Student: The target is a DUF768 domain-containing protein from Comamonadaceae: MSVNFQLDEDEDRDPVGPRPRDPVALFTQAAVDVGLLKQGDKLDQNVIALCMRVVDAAAAIGDQYRIPDMPEDTVGDHIRAELYD

The starting design is a 73-residue minibinder: ESLAIEILQQFADFLIKYFKEQGIEDAEEIAEEIIEEIMKEIEGSSIKTLSPPVISFFFYIFKYFFRRFKKKK

Predicted starting complex, target first:
Amino acid sequence: MSVNFQLDEDEDRDPVGPRPRDPVALFTQAAVDVGLLKQGDKLDQNVIALCMRVVDAAAAIGDQYRIPDMPEDTVGDHIRAELYD
Amino acid sequence: ESLAIEILQQFADFLIKYFKEQGIEDAEEIAEEIIEEIMKEIEGSSIKTLSPPVISFFFYIFKYFFRRFKKKK
């Protein structure tokens, strides 16, 4: 899945492989998949920090909204679980 | 540019659909808040630019986050 400006083909463009266990590995693979990095390159630390801030901010917003089917969970809980678990 | 806005709209639509599938009544409100916050973080960073590749990058990351709900339901 490259950074092709024709992003109207999304039927199998979802991430389907194993989720990287490590947040930095996840961000790196995502950047490679969309064409921002070549495989084997590393993200700059400022970009990693940005990704962490974005995820934390989204999780904080999500904490205000509960999942009706799982009433002990918020949207924020699910975001954190996907990143850290 | 119109491509960047178009990708942001697709990202917002993805979040809205996901939150509605979870039964959340405020799906559009959550999606807007998350998109606005992402935009603020990018603009306040060293990247600075809401370019199509950067938006696609965060869109892809959030597809990872919500993949489990898509599969489950």

How does it sit?

Tutor: Its third helix lays F57, F58, I61, F62, F65 and F66 against a hydrophobic surface that includes target A30, C51, V54 and I79. Its second helix runs alongside, over target V54, I61 and Y65. All structures and changes in binding here are computed, not measured.

Student: Suppose someone swaps in D26L, S45Y and Y64F. Is that an upgrade for binding?

Tutor: No, a predicted downgrade. L26 gains packing on target Y65 and Y45 on target N46, but F64 leaves target P15, R19 and P20, keeping only L26. The pose shifts too, so no single swap can be blamed. The start remains the current lead.

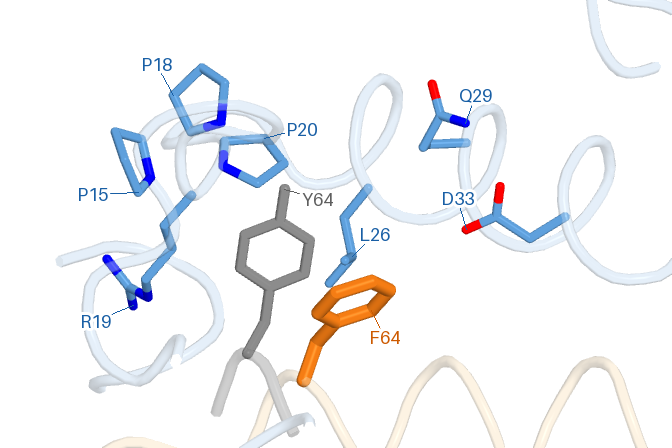
Y64F near target P15, R19 and L26, with the old side chain gray, the new one orange and target residues blue. These views use one predicted model apiece and draw its polar contacts as dashes; only those that persist from model to model count as bonds in the text.

Student: True or false: the K72R, K73Q candidate and the current lead bind about equally.

Tutor: True, as modelled. Neither position holds the target steadily, before or after, though nearby K70 loses its salt bridge to target D14. The current lead stays.

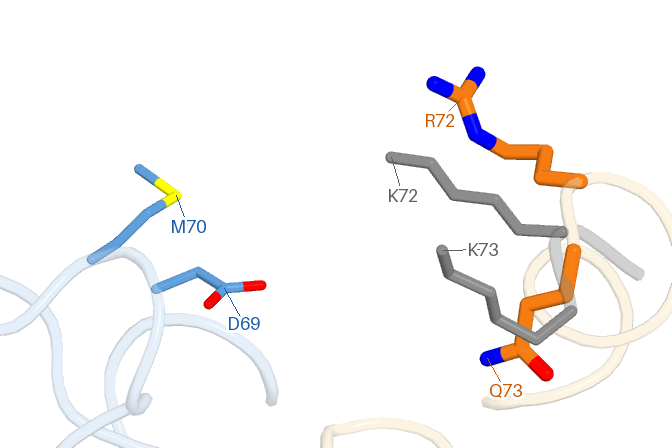
K72R and K73Q near target D69 and M70.

Student: Would I regret ordering I30F, E33R and P53K, binding-wise?

Tutor: No, predicted binding improves. I30 touches only target Y65, whereas the larger F30 also covers target I61, G62 and V75. R33 keeps the hydrogen bond to target Y65 and adds one to Q64. K53 still rests on target L36 and bonds to the backbone of G35. Any of these may help, and all three enter the current lead.

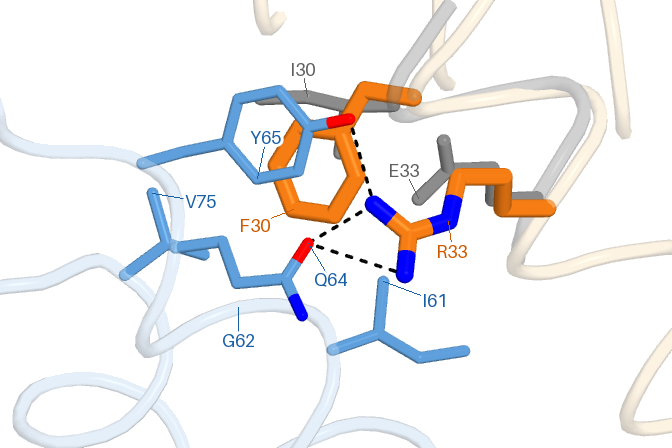
I30F and E33R with target I61, Q64, Y65 and V75.

Student: How does G44K with K72R fare against the current lead?

Tutor: About equally in the prediction, so neither is kept. K44 brings a positive charge near target R53, apparently at little cost, and R72 finds no steady partner.

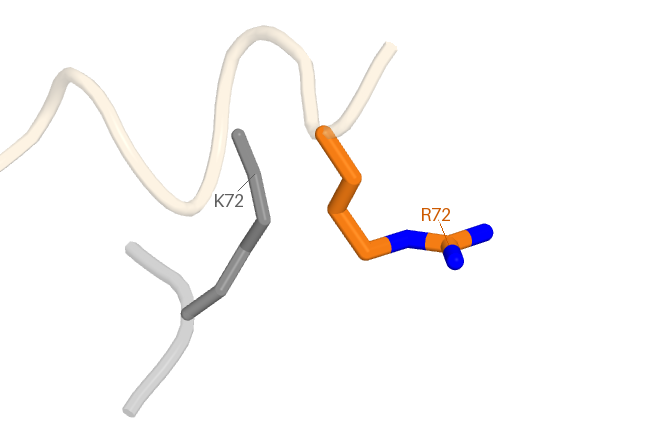
K72R, with the old binder laid onto the new pose and no target residue close enough to draw.

Student: Would Q22L with K48L bind less well?

Tutor: No, it is expected to bind about as well. Position 22 only grazes target I67 and P68 either way. L48 gains contact with target V47 and L50, but the candidate doesn't displace the current lead.

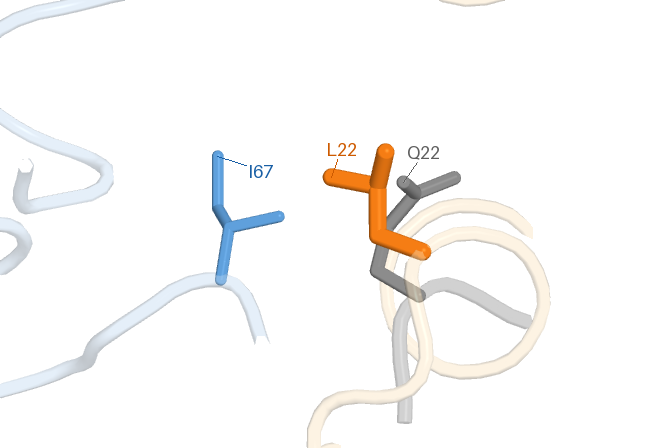
Q22L beside target I67.

Student: Do G44K, F69M and K70I bring about stronger binding?

Tutor: No, predicted binding matches the current lead, which stays. M69 reaches target I67 and H78, where F69 has no steady hold in this lead. Positions 44 and 70 remain unengaged.

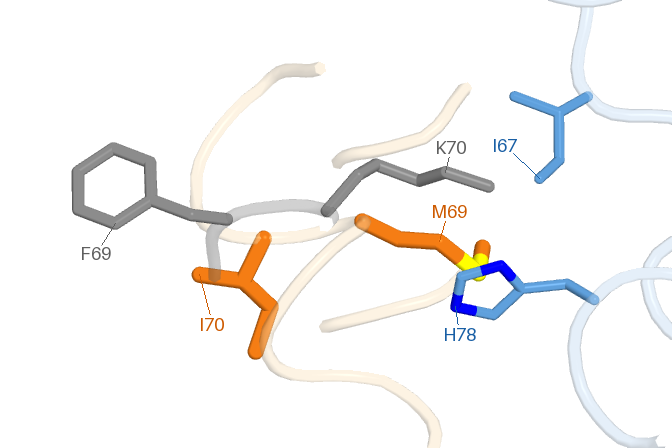
F69M and K70I near target I67 and H78, with the old binder laid onto the new pose.

Student: Suppose we try I7L and Y60W. An upgrade?

Tutor: More of a wash in the model, so both are dropped. W60 keeps the hydrogen bond to target D33 and trades target R13, D14 and P15 for L26 and Q29, perhaps an even exchange. Position 7 stays off the interface.

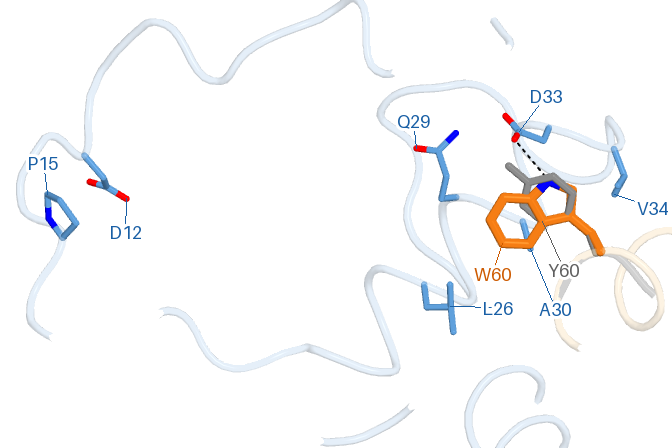
Y60W among target P15, L26, Q29 and D33.

Student: Claim: the S56K, F57E, F62R candidate binds about as well as the current lead. True?

Tutor: False; predicted binding is far worse, and the candidate can't be placed reliably. In the current lead, S56 touches target V34, F57 nestles among target F27, A30, A31, L36, V47 and C51, and F62 covers target V54 and A58. Burying charges on such nonpolar surfaces is probably costly, since they give up water and find no partner.

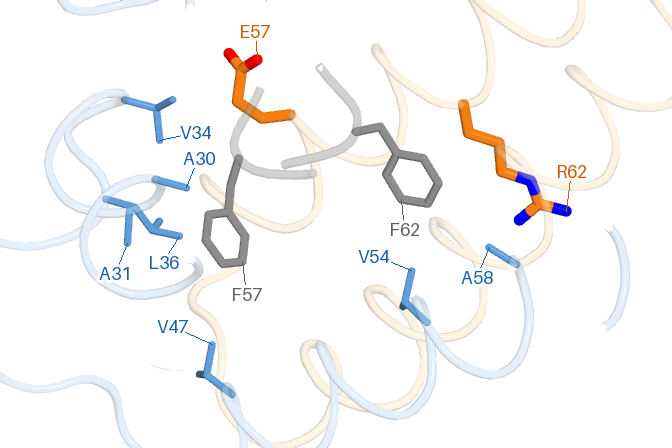
F57E and F62R laid onto the earlier design's pose, near target A30, L36, V54 and A58.

Student: Is E37R, F57R and F58I an order I'd regret?

Tutor: Probably; computed binding gets far worse, with no trustworthy pose to inspect. The swaps disturb E37 against target A57 and I61, F58 against target L50, C51 and V54, and the F57 pocket. I infer that this pocket dislikes either charge, though neither is tested alone.

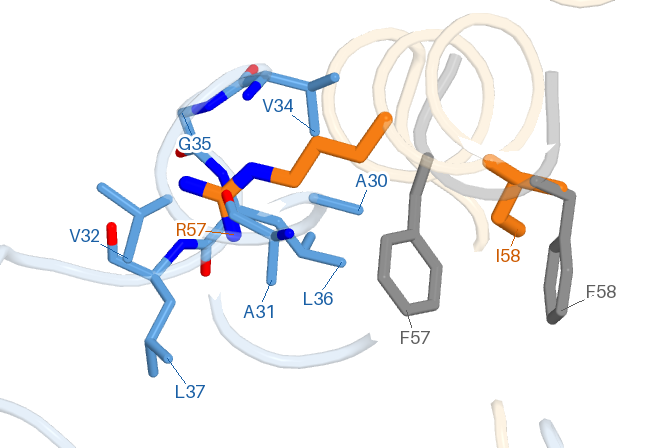
F57R and F58I laid onto the earlier design's pose, near target A30, A31, V34 and L36.

Student: How does F62Q with F66A fare?

Tutor: Far worse, by prediction, and no dependable pose emerges. F62 normally covers target V54 and A58, and F66 target V75, H78 and I79. A polar glutamine and a tiny alanine presumably can't replace that packing, even without adding charge.

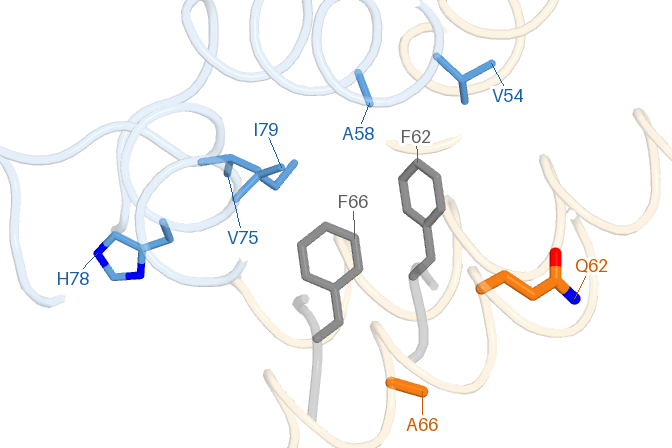
F66A and F62Q with target V54, A58, V75, H78 and I79.

Student: Would E1S, G44K and F65I bind less well than the current lead?

Tutor: No, that candidate is predicted to bind better and becomes the current lead. I65 retains target V55, I79 and L83 while giving up target E82 and a backbone hydrogen bond to H78. S1 and K44 make no lasting contact, so a better fit of the smaller side chain is plausible, but it isn't isolated.

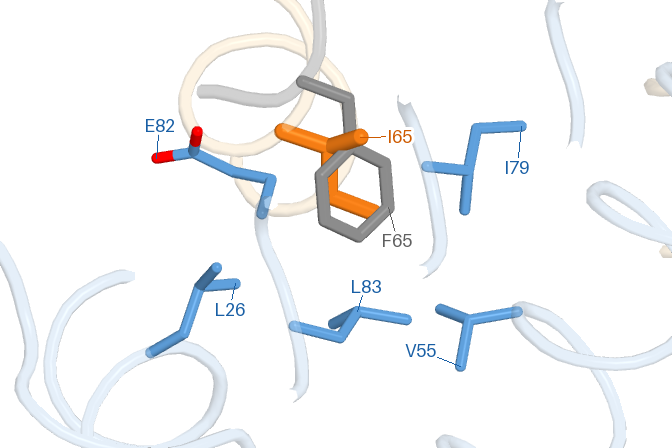
F65I among target V55, I79, E82 and L83.

Student: True or false: L3K with K71R leaves binding about equal.

Tutor: True, in the prediction. Neither position engages the target steadily with either side chain, and the current lead stands.

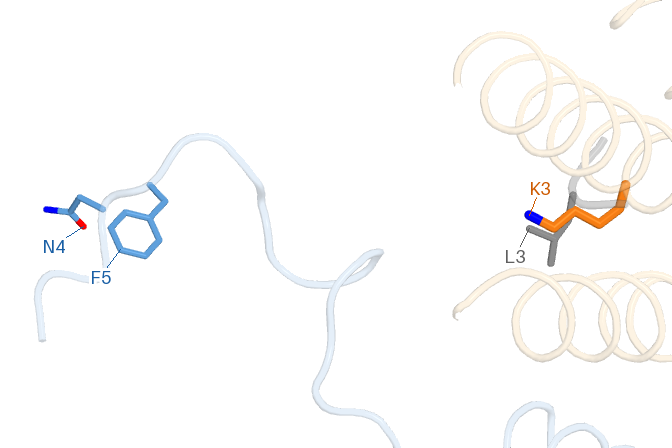
L3K near target N4 and F5.

Student: Would I regret ordering I38T with M in place of F69, that is, F69M?

Tutor: No, modelled binding improves, making this the current lead. T38 touches target V54 as I38 does. M69 keeps target H78 and exchanges I67 for I79 and E82, while binder K72 gains a salt bridge to target E82. The earlier candidate carrying F69M is neutral, so the gain may depend on T38 or on neighbouring I65.

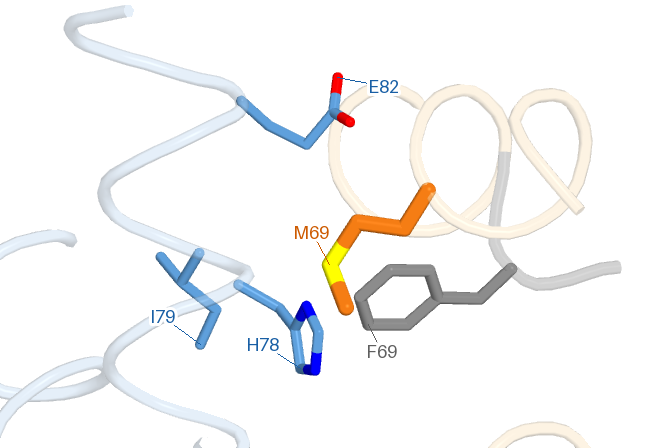
F69M near target H78, I79 and E82, with the old binder laid onto the new pose.

Student: How does the Q22L, F59Y, Y64E candidate fare?

Tutor: About equally, as computed, and it isn't kept. L22 still meets target I67, and position 59 stays unengaged. E64 keeps target L26 but loses Q29, A30 and the hydrogen bond to D33, suggesting those tyrosine contacts are dispensable.

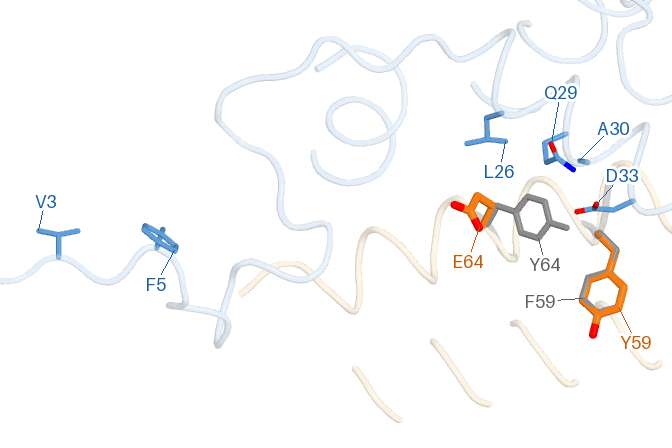
Y64E and F59Y with target L26, Q29, A30 and D33.

Student: Would F30Y, F62T and Y64F bind less well?

Tutor: Yes, less well in the model. Y30 adds a hydrogen bond to the backbone of target A58, but the short T62 loses target V54 and A58. F64 sheds the same contacts as the tolerated E64, so I suspect position 62, although both candidates containing Y64F do worse.

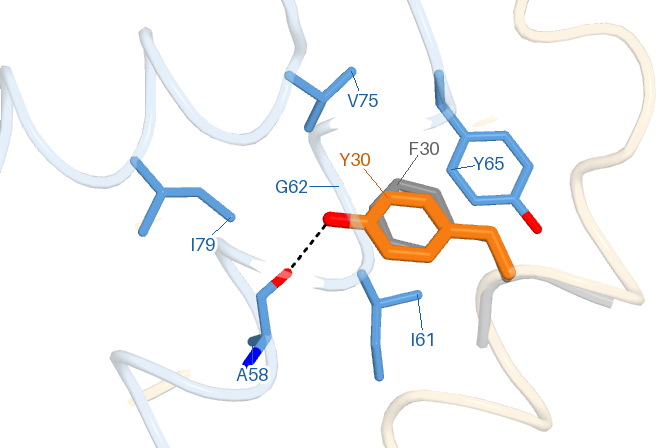
F30Y among target A58, I61, G62, Y65 and V75.

Student: Do T38I, K53P and M69L give stronger binding?

Tutor: No, predicted binding weakens. I38 still touches target V54, but proline can't donate the hydrogen bond to target G35, and L69 loses target H78, I79 and E82. Methionine's longer, flexible chain may reach where branched leucine doesn't, though the three effects can't be separated.

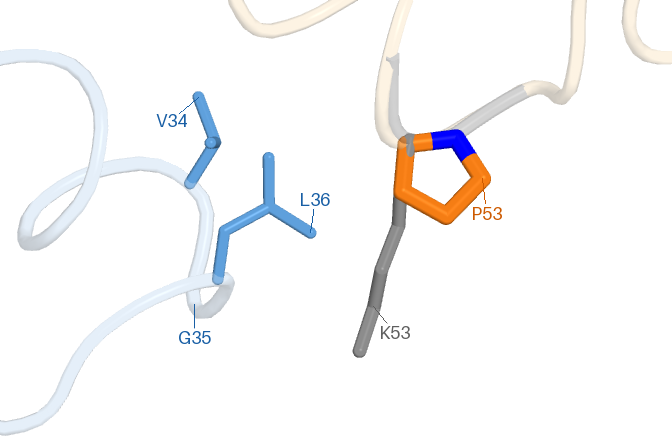
K53P beside target V34, G35 and L36.

Student: Suppose someone swaps in R33E, F58W and R68Q. Is that an upgrade?

Tutor: No, a large predicted downgrade. E33 loses the hydrogen bond to target Q64, and Q68 the salt bridge to target E82. W58 still meets target L50, C51 and V54, but its bulk may unsettle binder F57 and I61, which both lose some packing. The contacts don't fully explain so large a drop.

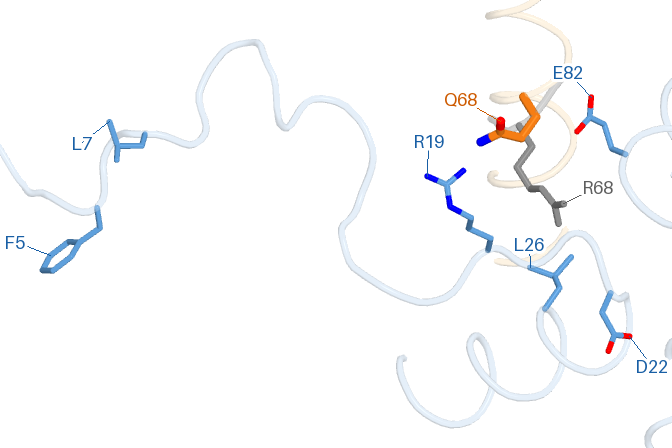
R68Q near target R19, L26 and E82.

Student: Claim: I47T with Y60S binds about as well as the current lead. True or false?

Tutor: True, as predicted, so the current lead stays. T47 lets go of target L50, and S60 keeps target A30 while losing D33 and V34. Those contacts seem to contribute little.

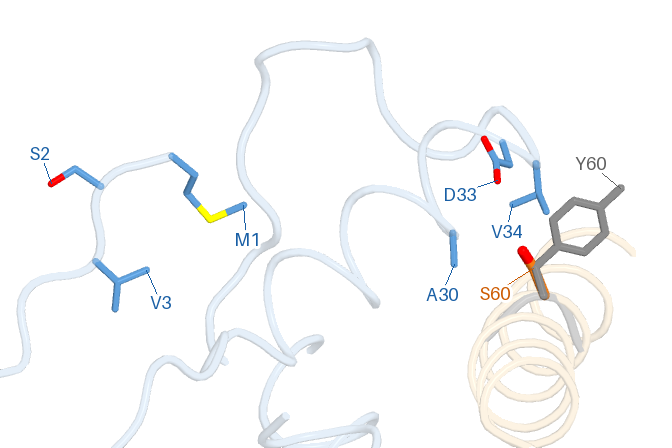
Y60S near target A30, D33 and V34.

Student: Which design comes out best overall?

Tutor: The one carrying E1S, I30F, E33R, I38T, G44K, P53K, F65I and F69M. It is predicted to bind far better than the start, with a confidently modelled interface: SSLAIEILQQFADFLIKYFKEQGIEDAEEFAERIIEETMKEIEKSSIKTLSPKVISFFFYIFKYIFRRMKKKK

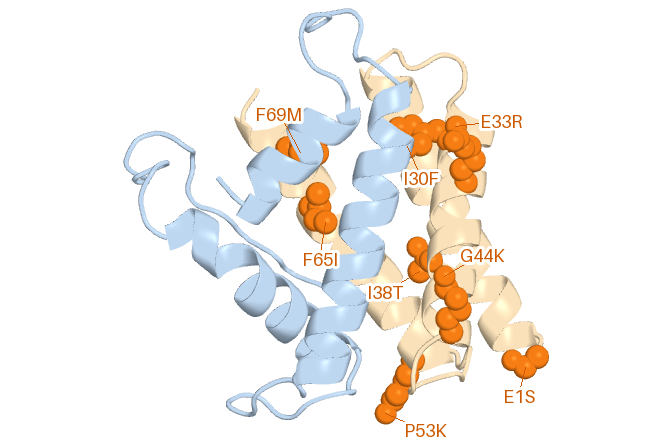
The whole final complex, with the target pale blue, the binder pale orange and side chains that differ from the start as orange spheres.

Student: So what does this target want from a binder?

Tutor: The predictions favor a hydrophobic face on the third helix, with phenylalanine at 57 by target A30 and L36, at 58 and 62 around target V54, and at 66 on target I79. Further along, they favor isoleucine at 65 and methionine at 69 against the target helix spanning H78 to L83.

Around that core, they favor an aromatic ring at 30 against target I61 and Y65, and long hydrogen-bond donors at 33 and 53 for target Q64 and G35. Positive residues near target E82 may help, though the R68 salt bridge can vanish without a predicted penalty. Because the swaps come in groups, these individual preferences are inferences.

Positions 47 and 60 tolerate smaller polar residues, and swaps confined to the binder's ends change little. Be wary of phenylalanine at 64 and tryptophan at 58. Above all, the predictions favor keeping charge out of 57 and 62, and avoiding small or polar replacements for the rings at 62 and 66.